The target is a DUF6916 domain-containing protein from Pseudomonadota.

Target sequence: MSLTLTQARAALDSGFVLDLTPPLTLWLREVNPVTGPGEAFSMIFHAPAEPALSQQTYRLRHETLGEQWLFLVPLSEGGEGAVYEALFNN

Starting minibinder: MNEEEFEKFKEKLFERVIEYFNLESEDDLTDEELEVLTSLGEDRFKEPYEIFETEEEIIDQVLLYFYVYLKRNGSKLAR

Modelled complex:
């Protein structure tokens, strides 16, 4: 269930599907290394403004990475749609 | 999960944050920062057990999310 930075970068601009009714696709738009507690990186997802996801862990499916459990934090960014961040330790 | 378990978790989380940022106490954080940290900790702590994480791993994740929050908001703590 762990992701590497290399795997995340390879998944840029691909869809991660949350199994709602109807399904919601989160599009991975950024992968940013993080220098802080441990080796880490952030994944920034873009999605439609609705449905708005709350701050919690979601099970997402990806065509090549399979099932990913990600704690998503909504970000207050300007513009259309919603933005979410998930963080990964390597 | 009950209030007692969350309070014990919160104590450990705050101890880890104080240690990592070399603070004297939680009073070195703003009210907004304390609210964000508490929210991150609470929301992450509530997760179902199908995730194979220990309390220490959860604390490490919360610390990481809090660090990134601080950095995004220009805090001197997250240089």
């Amino acid at each position: 269930m762990s992701l590497t930075l290399t795997q995340a970068r390879a998944a840029l601009d691909s869809g991660f599907v949350l199994d709602l009714t109807p399904p919601l696709t989160l599009w991975l738009r950024e992968v940013n290394p993080v220098t802080g507690p441990g080796e880490a990186f952030s994944m920034i997802f873009h999605a439609p403004a609705e449905p708005a996801l709350s701050q919690q862990t979601y099970r997402l499916r990806h065509e090549t990475l399979g099932e990913q459990w990600l704690f998503l934090v909504p970000l207050s960014e300007g513009g259309e749609g919603a933005v979410y961040e998930a963080l990964f330790n390597n | 999960m009950n209030e007692e378990e969350f309070e014990k978790f919160k104590e450990k989380l705050f101890e880890r944050v104080i240690e990592y940022f070399n603070l004297e106490s939680e009073d070195d954080l703003t009210d907004e920062e304390l609210e964000v940290l508490t929210s991150l900790g609470e929301d992450r702590f509530k997760e179902p057990y199908e995730i194979f994480e220990t309390e220490e791993e959860i604390i490490d994740q919360v610390l990481l999310y809090f660090y990134v929050y601080l950095k995004r908001n220009g805090s001197k703590l997250a240089r």

All structures and binding effects described here are inferred by computation rather than observed.

Round 1 makes Tyr65Val and Tyr67Phe in helix 3 of the starting binder, the first reference. Tyr65 hydrogen-bonds to the backbone of target Phe71 and Leu87 and lies against both, along with Val73 and Ala86. Tyr67 covers the target's Thr35–Pro37 loop and bonds to the Thr35 backbone. Predicted binding is greatly diminished, and no reliable pose emerges. Both hydroxyls are gone, and valine probably cannot fill the space of a ring.

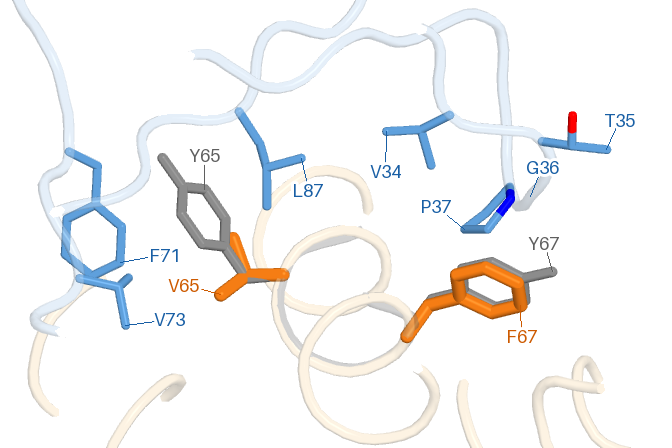
Tyr65Val and Tyr67Phe near target Thr35, Pro37, Phe71 and Leu87, with old side chains gray, new ones orange and target residues blue. Dashes in these pictures mark polar contacts in a single prediction; a bond that most other predictions lack is treated as absent in the text.

Round 2 combines Ser39Thr, Glu50Met, Leu64Met and Val68Ala. Ser39, in helix 2, bonds to target Gln55, and loop residue Glu50 grazes Trp69. In helix 3, Leu64 meets target Pro37, Ala40 and Leu87, while Val68 meets Val34 and Leu87. With the binder so modified, its predicted affinity falls steeply. The pose is uncertain, but disturbed packing around target Leu87 is a plausible cause.

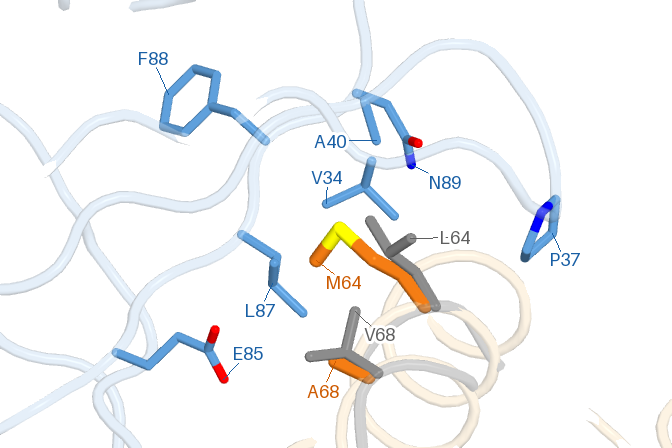
Leu64Met and Val68Ala, laid onto the reference pose, near target Val34, Ala40 and Leu87.

Round 3 pairs Val68Ala with Arg44Lys and Leu63Ala. Arg44, in helix 2, rests on target Phe71, and Leu63, in helix 3, on Pro37. The modelled interaction loses strength against the reference. Lys44 still reaches target Phe71, but Ala63 has no stable partner and Ala68 keeps only Leu87. Binder Leu64 also leaves Pro37, so thinner nonpolar cover may explain the loss.

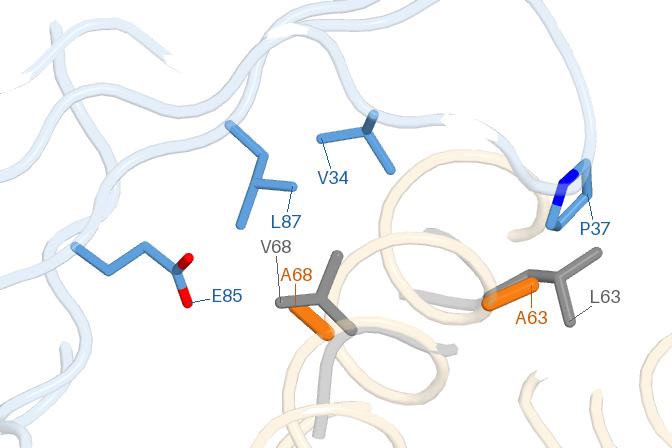
Val68Ala and Leu63Ala near target Val34, Pro37 and Leu87.

Round 4 introduces Tyr20Gln, Glu47Arg and Leu64Arg. Tyr20, in helix 1, joins Leu64 against target Pro37, while loop residue Glu47 bonds to the side chain and backbone of target Thr57. For the complex, the combination is predicted to be strongly affinity-reducing. The binder shifts: Gln20 disengages, Arg47 only brushes target Trp69, and Arg64 bonds to Asn89. A charged side chain probably suits leucine's nonpolar site poorly.

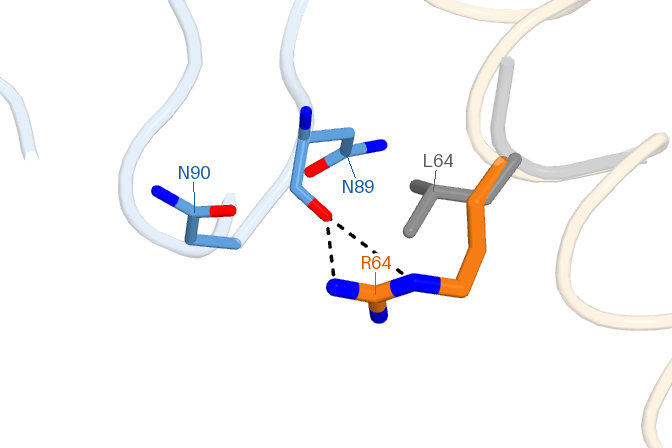
Leu64Arg near target Asn89 and Asn90, with the old binder laid onto the new pose.

Round 5 tests Tyr65Trp and Lys71Gln in helix 3. Tyr65 bonds to the backbone of the target's strands, whereas Lys71 just skims target Thr35. In the prediction, the variant looks like a much worse binder than the reference. Gln71 remains peripheral. Trp65 keeps tyrosine's packing partners and adds target Glu85, but forfeits the backbone bonds, and binder Ser39 and Tyr67 lose their bonds too. Aromatic bulk apparently cannot replace a well-placed hydroxyl.

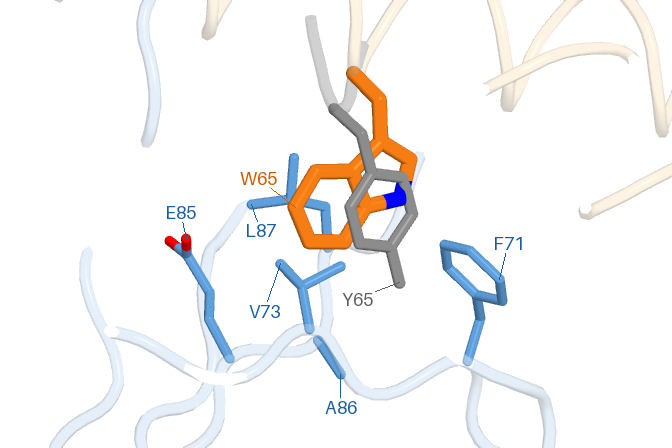
Tyr65Trp among target Phe71, Val73, Glu85, Ala86 and Leu87.

Round 6 makes Asp43His, Glu47His, Leu64Met and Arg72Met. Asp43, in helix 2, bonds to target Gln55 and touches Phe71. Glu47 holds target Thr57, and Leu64 meets Leu87. Arg72, in helix 3, lies on target Leu75 and forms a salt bridge with Glu85. Computed binding is sharply diminished, with no dependable pose. Methionine cannot form that bridge, though any of the changes could contribute.

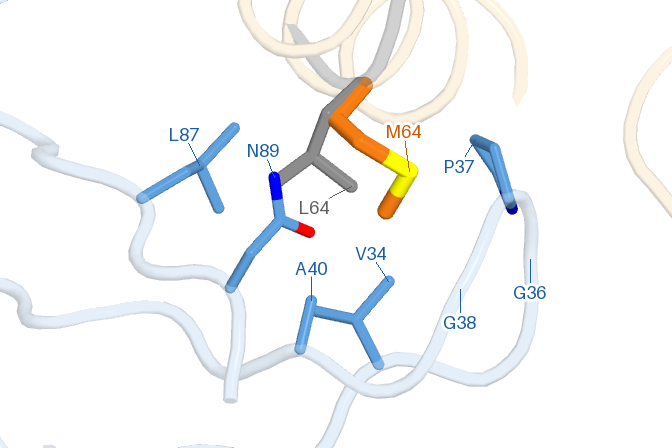
Leu64Met, laid onto the reference pose, near target Pro37, Ala40 and Leu87.

Round 7 brings together Glu47Ala, Leu64Phe, Tyr65Trp and Arg72Gln, at positions facing target Thr57, Ala40, Phe71 and Glu85 respectively. Through these changes, expected affinity drops far below that of the reference. The binder cannot be placed with confidence. Adjacent enlarged side chains may crowd the target's strands just as polar anchors are removed.

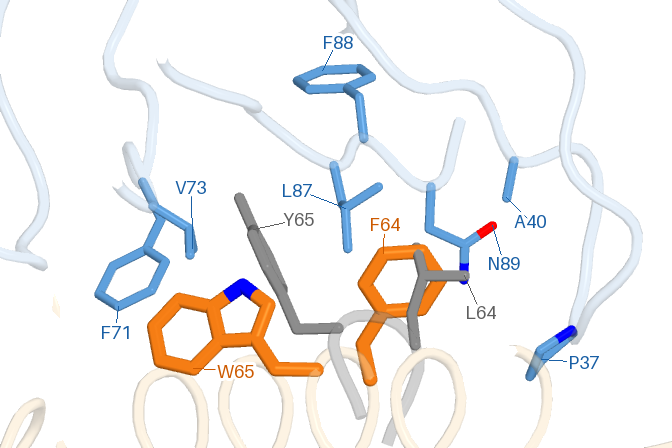
Leu64Phe and Tyr65Trp near target Ala40, Phe71 and Leu87.

Round 8 applies Asp43Leu, Glu47Phe, Leu64Phe and Tyr65Phe. The old acids bond to target Gln55 and Thr57, while Leu64 and Tyr65 share Leu87. The predicted interaction loses much of its strength, and its geometry is unresolved. None of the new side chains can hydrogen-bond, suggesting that extra nonpolar surface does not compensate.

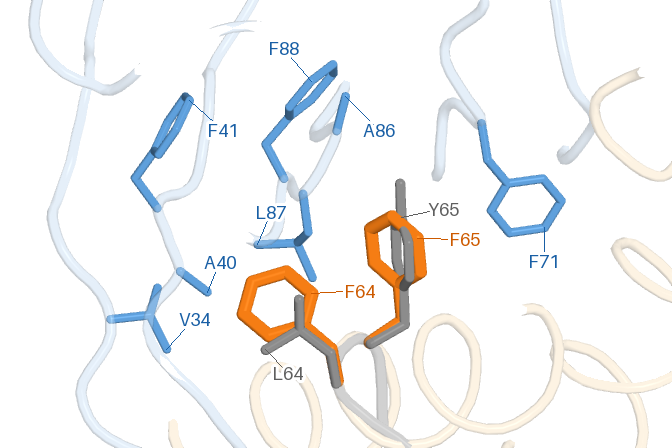
Tyr65Phe and Leu64Phe, laid onto the reference pose, near target Ala40, Phe71 and Leu87.

Round 9 joins Leu64Phe and Tyr65Phe to Tyr20Phe and Arg72Met. Besides the pair on target Leu87, this alters contacts with Pro37 and Glu85. The set is computed to be strongly affinity-reducing and yields no trustworthy pose. Even with both acids retained, losing the Tyr65 hydroxyl and the salt bridge while enlarging Leu64 may be too much.

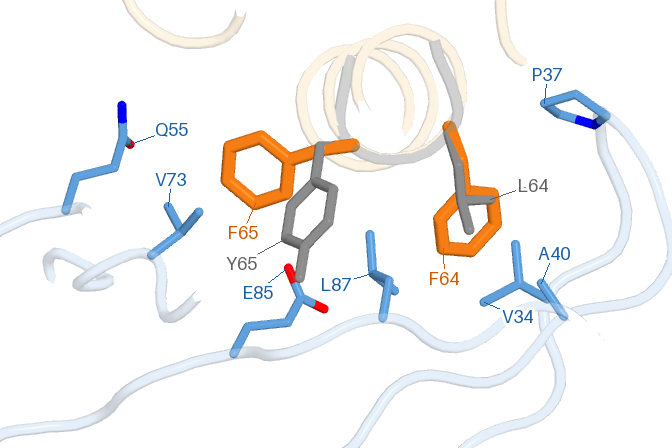
Leu64Phe and Tyr65Phe, laid onto the reference pose, near target Ala40, Val73 and Leu87.

Round 10 tries Tyr20Phe, Leu63Trp, Lys71Arg and Arg72Thr. Tyr20 and Leu63 touch target Pro37, Lys71 borders Thr35, and Arg72 pairs with Glu85. As modelled, the variant looks like a far weaker binder, without a settled pose. Tryptophan may crowd the target loop, and threonine lacks arginine's reach and charge.

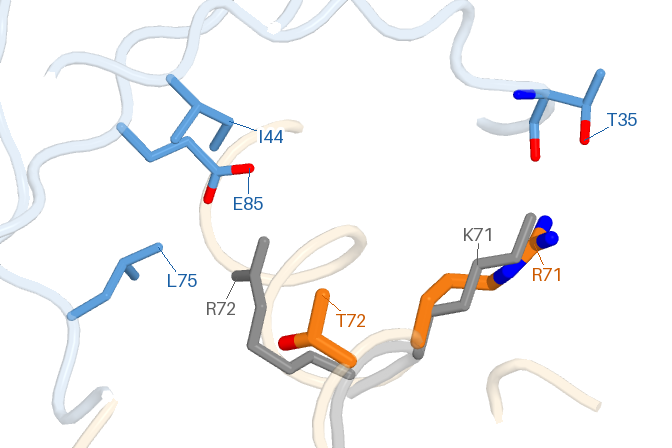
Arg72Thr and Lys71Arg, laid onto the reference pose, near target Thr35, Leu75 and Glu85.

Round 11 makes Arg44Leu and Tyr49Gly. Arg44 leans on target Phe71, while loop residue Tyr49 has no lasting contact. Predicted binding is enhanced, and this variant becomes the reference. Leu44 keeps the Phe71 contact, and Gly49 stays clear of the target. Binder Gln61 gains a bond to target Asn89, although Leu64 leaves Pro37. Leucine may suit the aromatic ring better, or glycine may relax the loop; their effects are not separated.

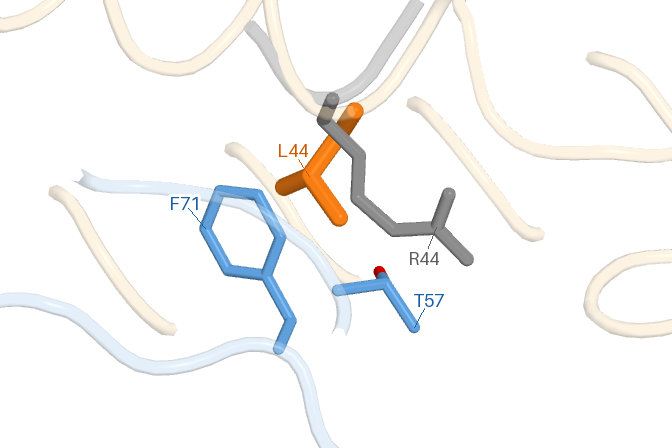
Arg44Leu near target Thr57 and Phe71.

Round 12 introduces Tyr20Glu, Leu63Met, Leu64Phe and Val68Glu. Tyr20 and Leu63 contact target Pro37, Leu64 meets Ala40 and Leu87, and Val68 meets Val34 and Leu87. So altered, the binder sees its computed affinity fall sharply, and no credible pose remains. The new acids face nonpolar surface, and Glu68 may also repel target Glu85.

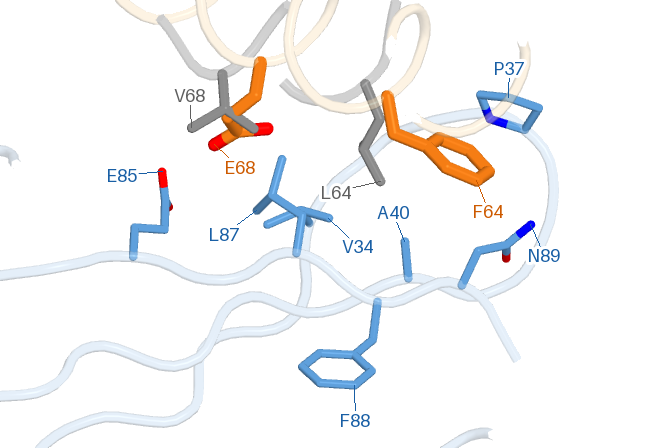
Leu64Phe and Val68Glu near target Val34, Ala40, Glu85 and Leu87.

Round 13 tests Glu47Ile and Arg72Trp, replacing the bonding partners of target Thr57 and Glu85. The expected interaction is weaker than that of the reference. Ile47 touches Thr57 without bonding, while Trp72 leaves target Leu75 and scarcely reaches Glu85. The lost polar pairings probably outweigh a new contact between binder Leu40 and target Phe71.

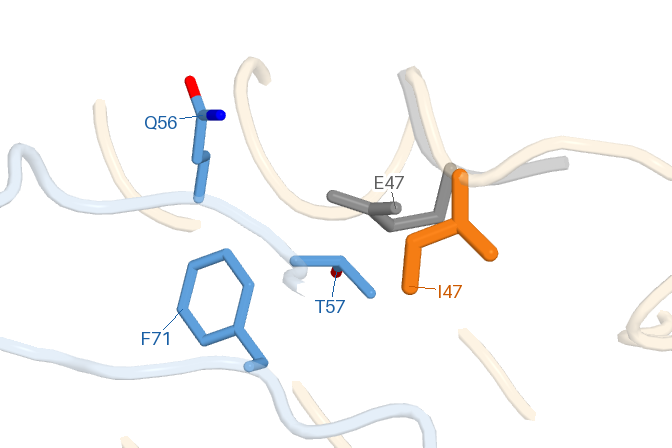
Glu47Ile near target Gln56, Thr57 and Phe71.

Round 14 combines Glu26Ala, Lys46Ala and Gln61Lys. Glu26, in a loop, and Lys46, in helix 2, make no steady contact; Gln61, in helix 3, bonds to target Asn89 and the Leu87 backbone. The changes are predicted to be affinity-enhancing and enter the reference. None of the new residues engages the target consistently, and binder Glu47 releases Thr57. However, binder Leu40 settles on target Phe71, and Pro48 on Thr57 and Trp69. That packing may help, but the contacts do not clearly explain the gain.

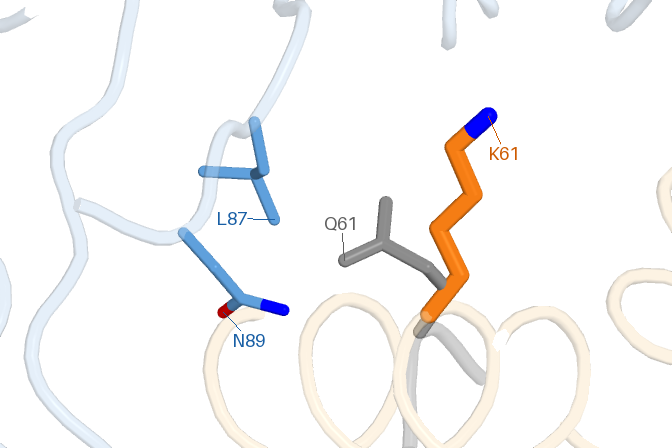
Gln61Lys near target Leu87 and Asn89.

Round 15 applies Asp43Asn, Tyr65Phe and Tyr67Ser. The old residues bond to target Gln55, the strand backbone and the Thr35 backbone respectively. The variant looks like a much poorer binder in the calculation, and its pose is undetermined. Likely costs are the missing hydroxyl at 65 and the missing ring over target Gly36 and Pro37.

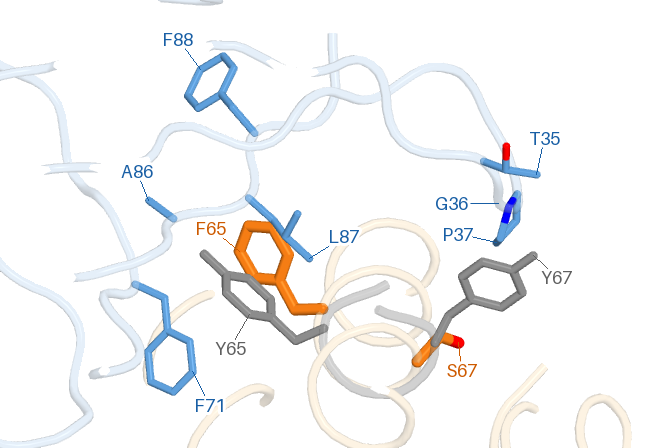
Tyr65Phe and Tyr67Ser near target Gly36, Pro37, Phe71 and Leu87.

Round 16 makes Glu47Ser, Ile51Val, Val68Ser and Arg79Gln. Glu47 now only grazes target Thr57, loop residue Ile51 lies on Thr57 and Trp69, Val68 touches Val34 and Leu87, and terminal Arg79 has no stable partner. Modelled binding is enhanced, and the changes are kept. Ser47 bonds to target Thr57 and Ser68 to Glu85. Val51 retains its packing and bonds backbone to backbone with target Met1, while Gln79 stays free. Binder Lys61 and Lys71 gain bonds to the target's Leu87 backbone and Thr35, as Tyr67 loses its own. Short hydroxyl side chains seem to fit these polar edges, though no change can be credited alone.

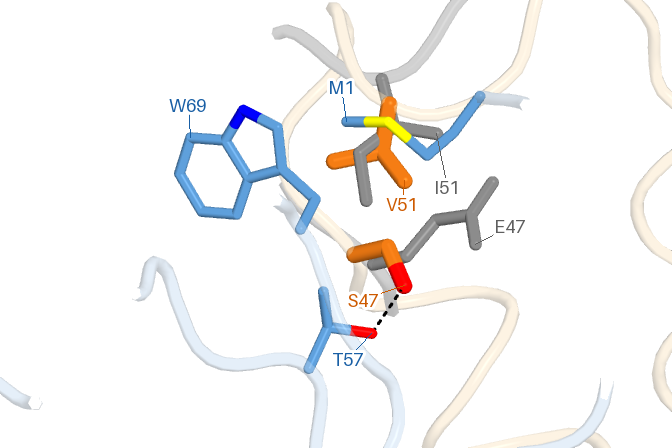
Ile51Val and Glu47Ser near target Met1, Thr57 and Trp69.

This variant, carrying the changes of rounds 11, 14 and 16, is the best overall, with a confidently modelled interface and far better predicted binding than the start.

Final sequence: MNEEEFEKFKEKLFERVIEYFNLESADDLTDEELEVLTSLGEDLFASPGEVFETEEEIIDKVLLYFYSYLKRNGSKLAQ

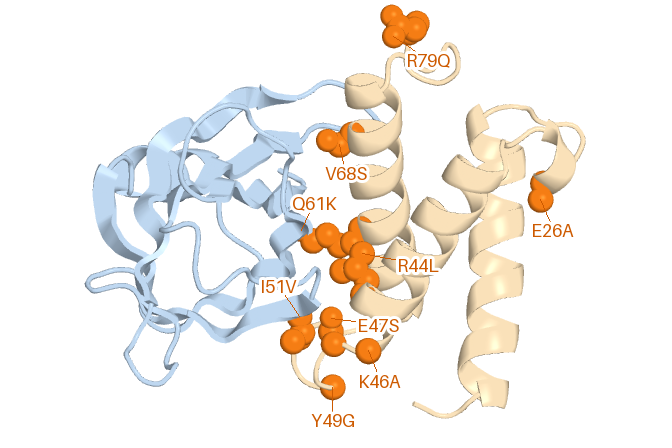
The final complex, with the target pale blue, the binder pale orange and side chains differing from the start as orange spheres.

The predictions favor a binder with tyrosine at 65, packing on the target's strands while bonding to their backbone, and leucine at 64 against target Ala40, Leu87 and Phe88. Every variant altering either fares far worse, though always alongside other changes. Binder Tyr20, Leu63 and Tyr67 supply nonpolar cover for target Pro37, Leu40 and Leu44 do so for Phe71, and Pro48 and Val51 for Trp69.

Around this core, the predictions favor matched polar partners: binder Ser39 and Asp43 for target Gln55, Ser47 for Thr57, and Ser68 and Arg72 for Glu85. They disfavor larger rings at 63 to 65, charges on the nonpolar patch, removal of the Tyr65 hydroxyl and loss of the Arg72 salt bridge.